# Tuning a minibinder against a Microscilla marina immunity-domain protein

The target was an Immunity MXAN-0049 domain-containing protein from Microscilla marina, possibly just one domain of it.

Target sequence: MTNMKQEYFVLNETFVDDEIYIKNDGMNETERETVVEGKIIQRPQDVYEFYYAKKTLKDFVTSEVTTHVVSEKFKAVLDKIGVSGVAFYPAKLMRTPRSKKSFDNYFMMVVESVSAFDYKNSTYTGIEEENYIGTVQKLEVNASKIEGKHIIRLEELLFPIIITQELKEALEQAQVTGTEYMPINNFHFPVY

Starting binder, 63 residues: DKEAKILEEIIFLFYRFLKSKPKDRKEALKEAKKLLKEASDDRNFDPQDKRAIRRLRLFFEKK

Predicted structure:
Amino acid sequence: MTNMKQEYFVLNETFVDDEIYIKNDGMNETERETVVEGKIIQRPQDVYEFYYAKKTLKDFVTSEVTTHVVSEKFKAVLDKIGVSGVAFYPAKLMRTPRSKKSFDNYFMMVVESVSAFDYKNSTYTGIEEENYIGTVQKLEVNASKIEGKHIIRLEELLFPIIITQELKEALEQAQVTGTEYMPINNFHFPVY
Amino acid sequence: DKEAKILEEIIFLFYRFLKSKPKDRKEALKEAKKLLKEASDDRNFDPQDKRAIRRLRLFFEKK
């Protein structure tokens, strides 16, 4: 291990209007709840079908519920680093259920949740005993609980994806589209 | 702040829904739908919070 303090970032989708998200129709109800909680689907489908509204697709996209769909380019960056705690499921992006036009080089990405929210050093509202966070004014994570990981979600606060500086830099070098990066200490929820 | 309080309660209901057994979800579902509709009509939310509210609303509407 290095003695350098690890800097973490929240990985966000680039802000866009309401017309560009991918509608998530490919999962059944159980799978959807599993993915929302940052859990691995035990018996996945061969391919998950999503609908998109935009002509141009980004490399990193959020669907209608905190589900992420990523390009082959995005996945290749994570594969090259050897990132753990992430599952990729083949995805087919279509304009309509009967569309001849589709994109087959995308994946539904599930980032595993980890219990790493730092209740002592974070500023938040919620009930620690119930492992529940309502709002966050200052987000801190327990680095010891995520050692060796480059990308996580939090069991206590399901919305942000947290990545290392190494992964951020790799994604930037690959010029992936659709990503924004916020130092974790600038994160707050809600945004005023 | 009104908007922050509304969103905090919606998030509380969302987690209560997820952590509850299916038979015990009815109250959380009912309240979440009510608050999400109210939040959807509130023009004072920041656009990124509105996006979160819309996604949560779609999640609950499929129940």
């Amino acid at each position: 291990m290095t003695n350098m303090k690890q800097e973490y970032f929240v990985l966000n989708e680039t802000f866009v209007d309401d017309e560009i998200y991918i509608k998530n129709d490919g999962m059944n109800e159980t799978e959807r709840e599993t993915v929302v909680e940052g859990k691995i689907i035990q018996r996945p489908q061969d391919v998950y079908e999503f609908y998109y509204a935009k002509k141009t697709l980004k490399d990193f996209v959020t669907s209608e519920v905190t589900t992420h769909v990523v390009s082959e380019k995005f996945k290749a960056v994570l594969d090259k680093i050897g990132v753990s705690g992430v599952a990729f499921y083949p995805a087919k992006l279509m304009r309509t259920p009967r569309s001849k036009k589709s994109f087959d080089n995308y994946f539904m990405m599930v980032v595993e949740s980890v219990s790493a929210f730092d209740y002592k050093n974070s500023t938040y509202t919620g009930i620690e005993e119930e492992n529940y966070i309502g709002t966050v004014q200052k987000l801190e994570v327990n680095a010891s609980k995520i050692e060796g990981k480059h990308i996580i979600r939090l069991e206590e606060l399901l919305f942000p994806i947290i990545i290392t500086q190494e992964l951020k830099e790799a994604l930037e070098q690959a010029q992936v589209t659709g990503t924004e990066y916020m130092p974790i200490n600038n994160f707050h929820f809600p945004v005023y | 702040d009104k908007e922050a309080k509304i969103l905090e309660e919606i998030i509380f209901l969302f987690y209560r829904f997820l952590k509850s057994k299916p038979k015990d979800r009815k109250e959380a579902l009912k309240e979440a739908k009510k608050l999400l509709k109210e939040a959807s009509d509130d023009r004072n939310f920041d656009p990124q919070d509105k996006r979160a509210i819309r996604r949560l609303r779609l999640f609950f509407e499929k129940k």

The site combined nonpolar target residues (F15, V36, Y132, F159, F189, V191) with acidic ones (E13, E33, E64), and the binder met it mainly through helices 1 and 3. All structures and binding effects here were computed and would need experimental confirmation.

## Trial 1: R55K

R55K, in helix 3, was expected to strengthen the complex. Lysine kept arginine's salt bridge to target E13, gave up packing on T62, and added hydrogen bonds to the S63 and V65 backbone. Its compact charged tip probably fitted that loop better. This became the current lead.

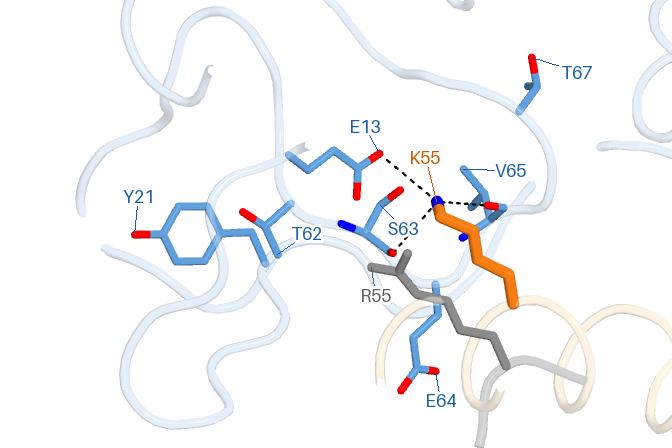
R55K near target E13, S63 and V65, with the old side chain gray, the new one orange and target residues blue. Only one of the repeated predictions is pictured each time, with dashes for its possible hydrogen bonds; a bond that most other predictions lack is treated as absent in the text.

## Trial 2: R25K, K50R and F59L

Compared with the current lead, R25K, K50R and F59L gave much looser predicted binding, with no reliable pose. Binder R25 had paired with target E33, K50 with D18, and F59 had rested against R32, E33, V36 and T66. Both charges were conserved, making the lost ring a plausible but unisolated cause.

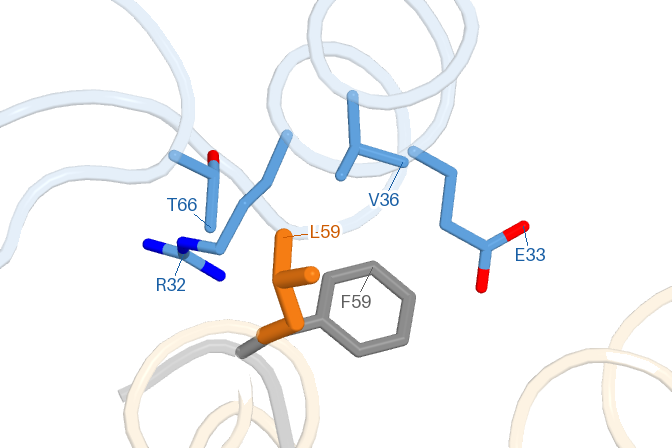
F59L overlaid on the earlier pose, near target R32, E33, V36 and T66.

## Trial 3: L7W, Y15V and K50T

Engineered into the current lead, L7W, Y15V and K50T sharply loosened modelled binding and left the pose uncertain. Tryptophan may have crowded target F189 and P190, where L7 had sat. Valine could not reproduce Y15's hydrogen bond to the target L158 backbone, nor threonine K50's salt bridge.

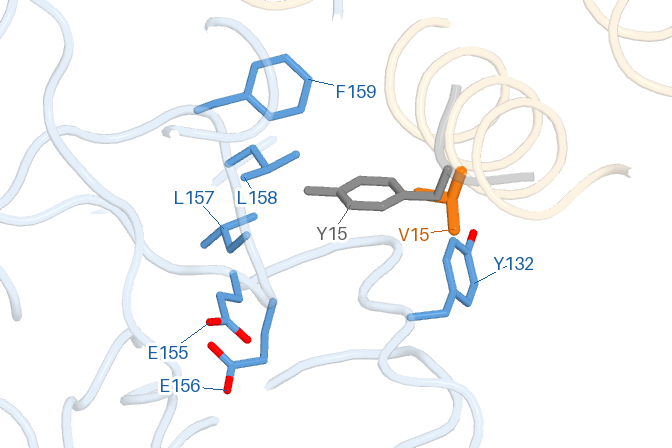
Y15V overlaid on the earlier pose, near target Y132, L158 and F159.

## Trial 4: I11T, D46H and R57L

The model suggested that I11T, D46H and R57L left affinity far lower, with no dependable placement. Binder I11 had packed against target F159 and F189, an oily patch that probably disfavored threonine. D46 had touched target V191, and R57 had no consistent partner. No single replacement could be blamed.

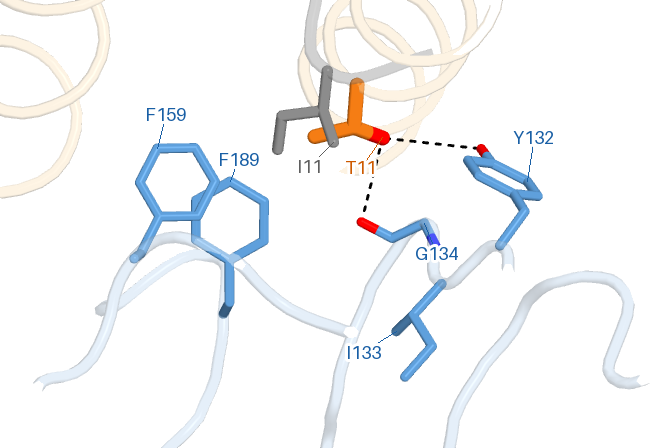
I11T near target F159 and F189.

## Trial 5: Q48W

Q48W was expected to weaken the complex. Both glutamine and tryptophan packed on target V191, so the extra bulk found no new partner. Binder E8 and D46 even gained contacts, leaving the decline unexplained.

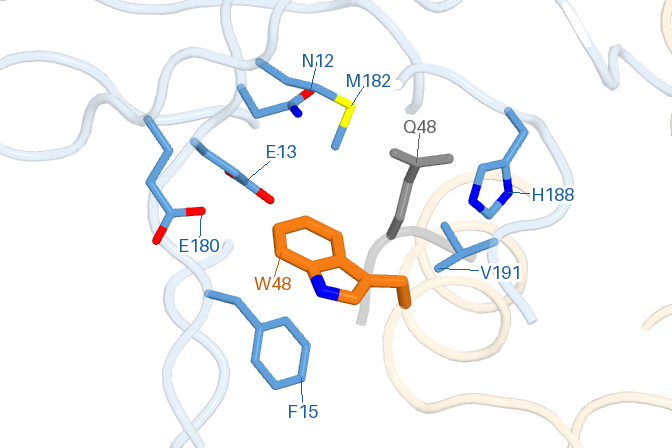
Q48W near target F15, E180 and V191.

## Trial 6: Y15H

Against the current lead, Y15H produced tighter predicted binding. Tyrosine in helix 1 had reached target L158, whereas histidine hydrogen-bonded to E130 and packed against E130 and Y132. A smaller polar ring apparently suited that acidic and aromatic corner, although binder K19 lost its hydrogen bonds to the target backbone. H15 was carried forward.

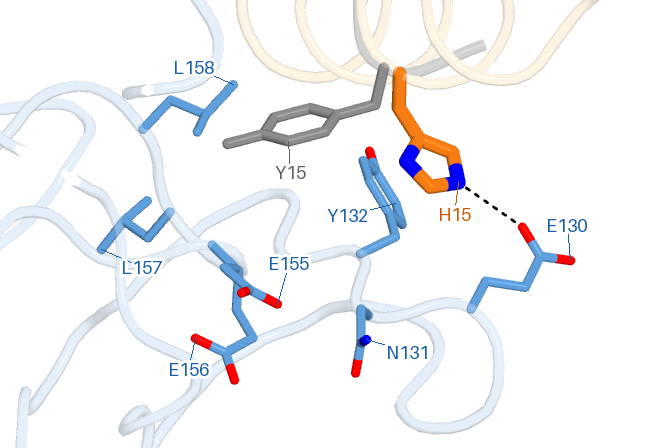
Y15H near target E130, Y132 and L158.

## Trial 7: P47K

Introduced into the current lead, P47K loosened modelled binding. Lysine retained proline's packing on target F15 and added a salt bridge to E180. However, binder E8 lost contact with target T125 and G134, and D1 with Y192, which may have outweighed the gains.

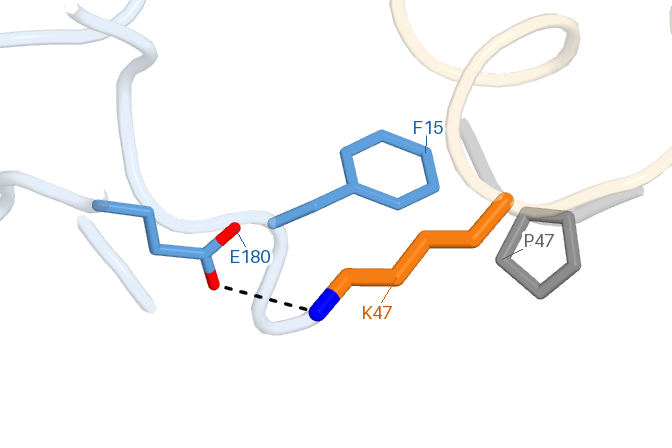
P47K near target F15 and E180, with the old binder overlaid on the new pose.

## Trial 8: F59V

The model suggested that F59V left affinity far lower, and no trustworthy pose emerged. This time position 59 changed alone. Valine was probably too short to cover target V36 and its neighbors as phenylalanine had, and its branched shape also suits helices less well.

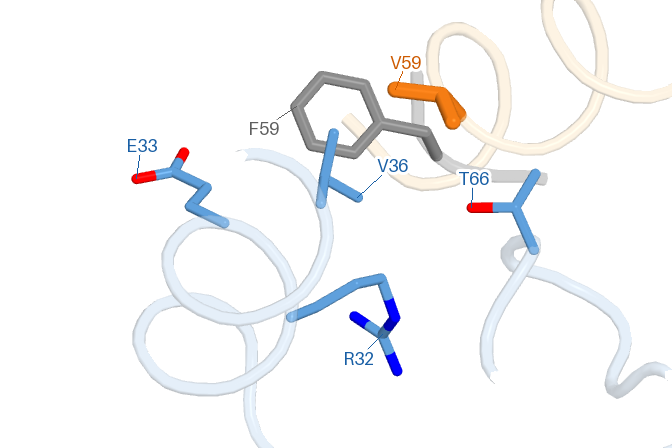
F59V near target R32, E33, V36 and T66.

## Trial 9: R54M and K55R

R54M with K55R was expected to weaken the complex. Uncharged methionine lost R54's salt bridge to target E64 and found no stable substitute. Arginine at 55 bonded to the target V65 and T67 backbone but no longer paired with E13. Either loss could have mattered.

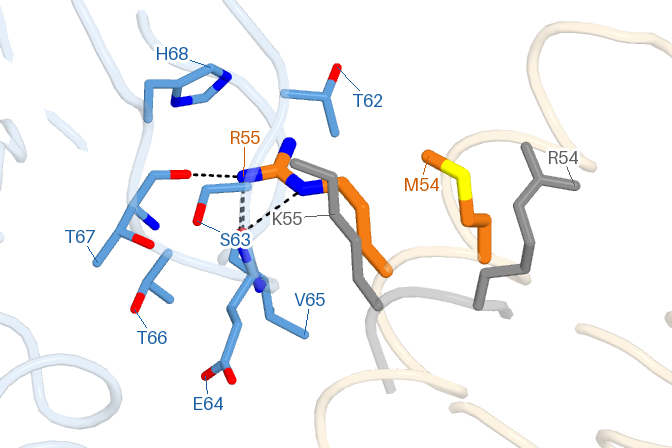
K55R and R54M near target E64, V65 and T67.

## Trial 10: I11L, R25K and Q48Y

Relative to the current lead, I11L, R25K and Q48Y produced looser predicted binding. Leucine kept isoleucine's partners, target F159 and F189, while tyrosine added packing on F15 and a hydrogen bond to E180. The shorter K25 lost the salt bridge to target E33, one possible cost.

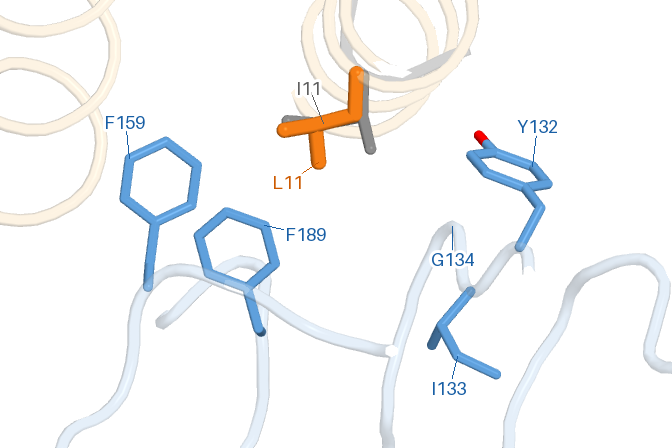
I11L near target F159 and F189.

## Trial 11: F17L and F59V

Built into the current lead, F17L and F59V greatly loosened modelled binding, leaving no credible pose. Binder F17 had only grazed target E33. Since F59V alone had already been comparably damaging, removing that ring was probably enough.

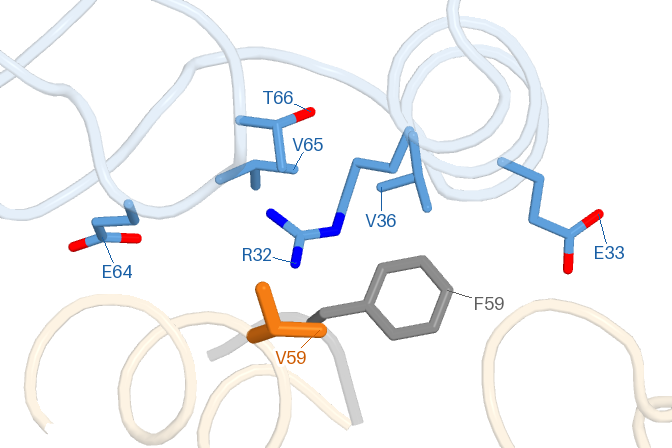
F59V near target E33, V36 and T66.

## Trial 12: F12K and R16E

The model suggested that F12K and R16E left affinity far lower, without a reliable pose. In helix 1, F12 had packed against target Y132 and R16 had paired with E130. The replacements removed an aromatic contact and put an acid where it would probably repel E130, though their effects were not separated.

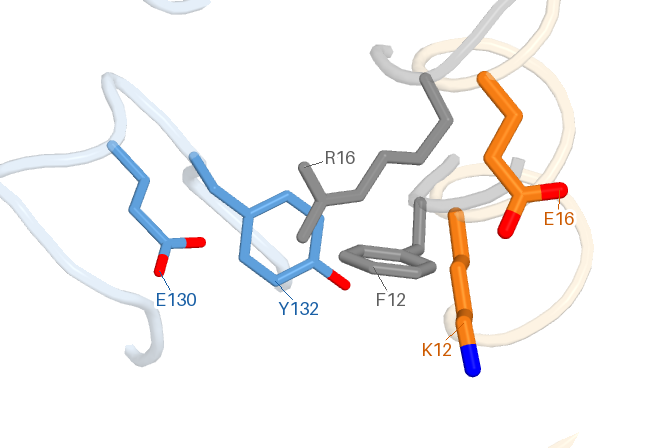
F12K and R16E near target E130 and Y132.

## Trial 13: A4M, D49Q and K63Y

A4M, D49Q and K63Y were expected to strengthen the complex. Alanine had touched target Y192, whereas the longer methionine lay against P190 and V191. Glutamine gave up D49's hydrogen bonds to the target's tail, and tyrosine traded K63's salt bridges with target E29 and E33 for packing on R32.

The binder shifted, bringing I11, F14 and L18 against target P190, F159 and V36, respectively. Better nonpolar packing may have repaid the polar losses. All three replacements were kept, with the credit shared.

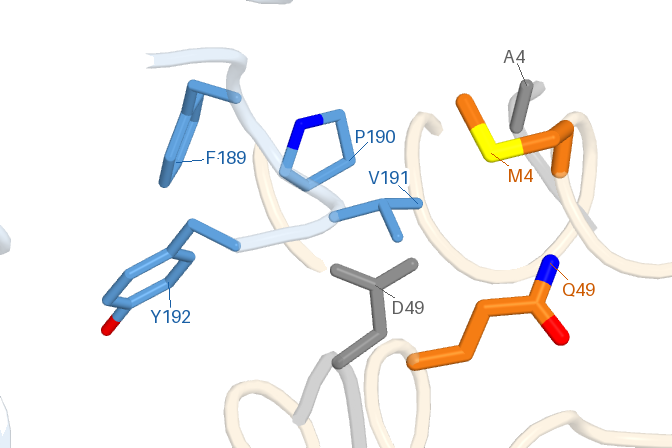
D49Q and A4M near target P190, V191 and Y192.

## Trial 14: P47K and Q48Y

Compared with the current lead, P47K and Q48Y produced tighter predicted binding. Lysine packed on target F15 as proline had, while tyrosine only brushed V191 and Y192. The benefit may have been indirect, since binder R54 gained contact with target T62, and F59 with V65. Both replacements were kept. Each had appeared in a weaker variant earlier, so context probably mattered.

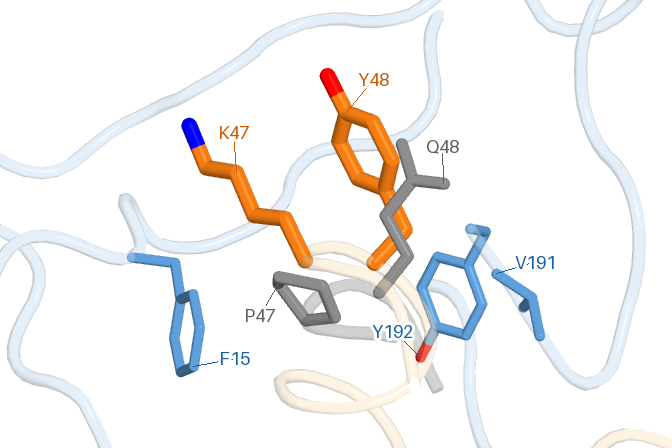
Q48Y and P47K near target F15, V191 and Y192.

## Trial 15: I11L and R25K

Engineered into the current lead, I11L and R25K markedly loosened modelled binding. Leucine still packed on target F159, F189 and P190, and lysine kept the E33 salt bridge. Farther away, binder R51 lost its bonds to target E180 and Y192, and K50 left F15. The local contacts did not explain so large a drop.

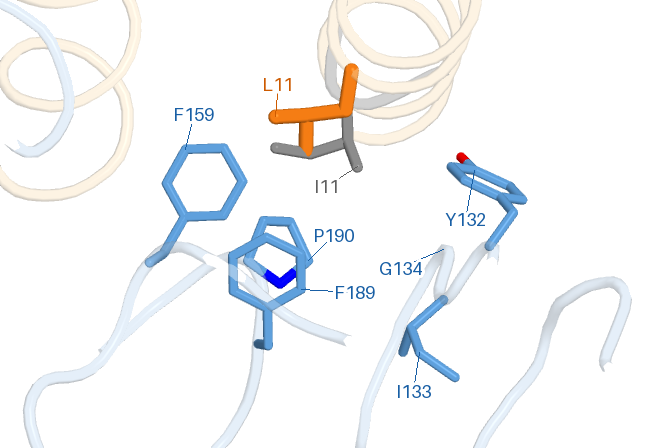
I11L near target F159, F189 and P190.

## What the predictions favored

The best design came from trial 14, carrying A4M, Y15H, P47K, Q48Y, D49Q, R55K and K63Y. Its predicted binding was far better than the starting binder's, with a confidently modelled interface.

Final sequence: DKEMKILEEIIFLFHRFLKSKPKDRKEALKEAKKLLKEASDDRNFDKYQKRAIRKLRLFFEKY

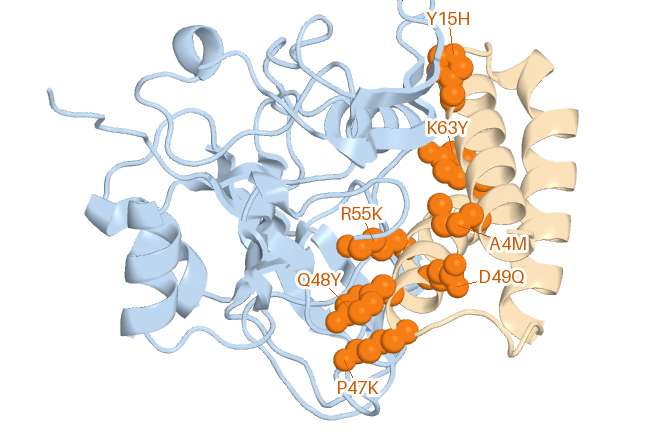
The final complex, with the target pale blue, the binder pale orange and side chains changed from the start as orange spheres.

The predictions favored a nonpolar center: binder F59 against target V36 and V65, I11 against F159 and F189, F12 against Y132, and M4 against P190 and V191. Around it, they favored histidine at 15 beside target E130, and positive side chains facing acids: K55 to E13, R25 to E33, R51 to E180, and K62 to D25 and E64. Single replacements directly supported only F59, H15 and K55 among these.

The predictions argued against shrinking binder F59 or placing tryptophan at 48. Less directly, they discouraged a polar residue at 11 or 12, an acid at 16, and removing the charge at 54. Even the conservative pairing of I11L and R25K was best avoided.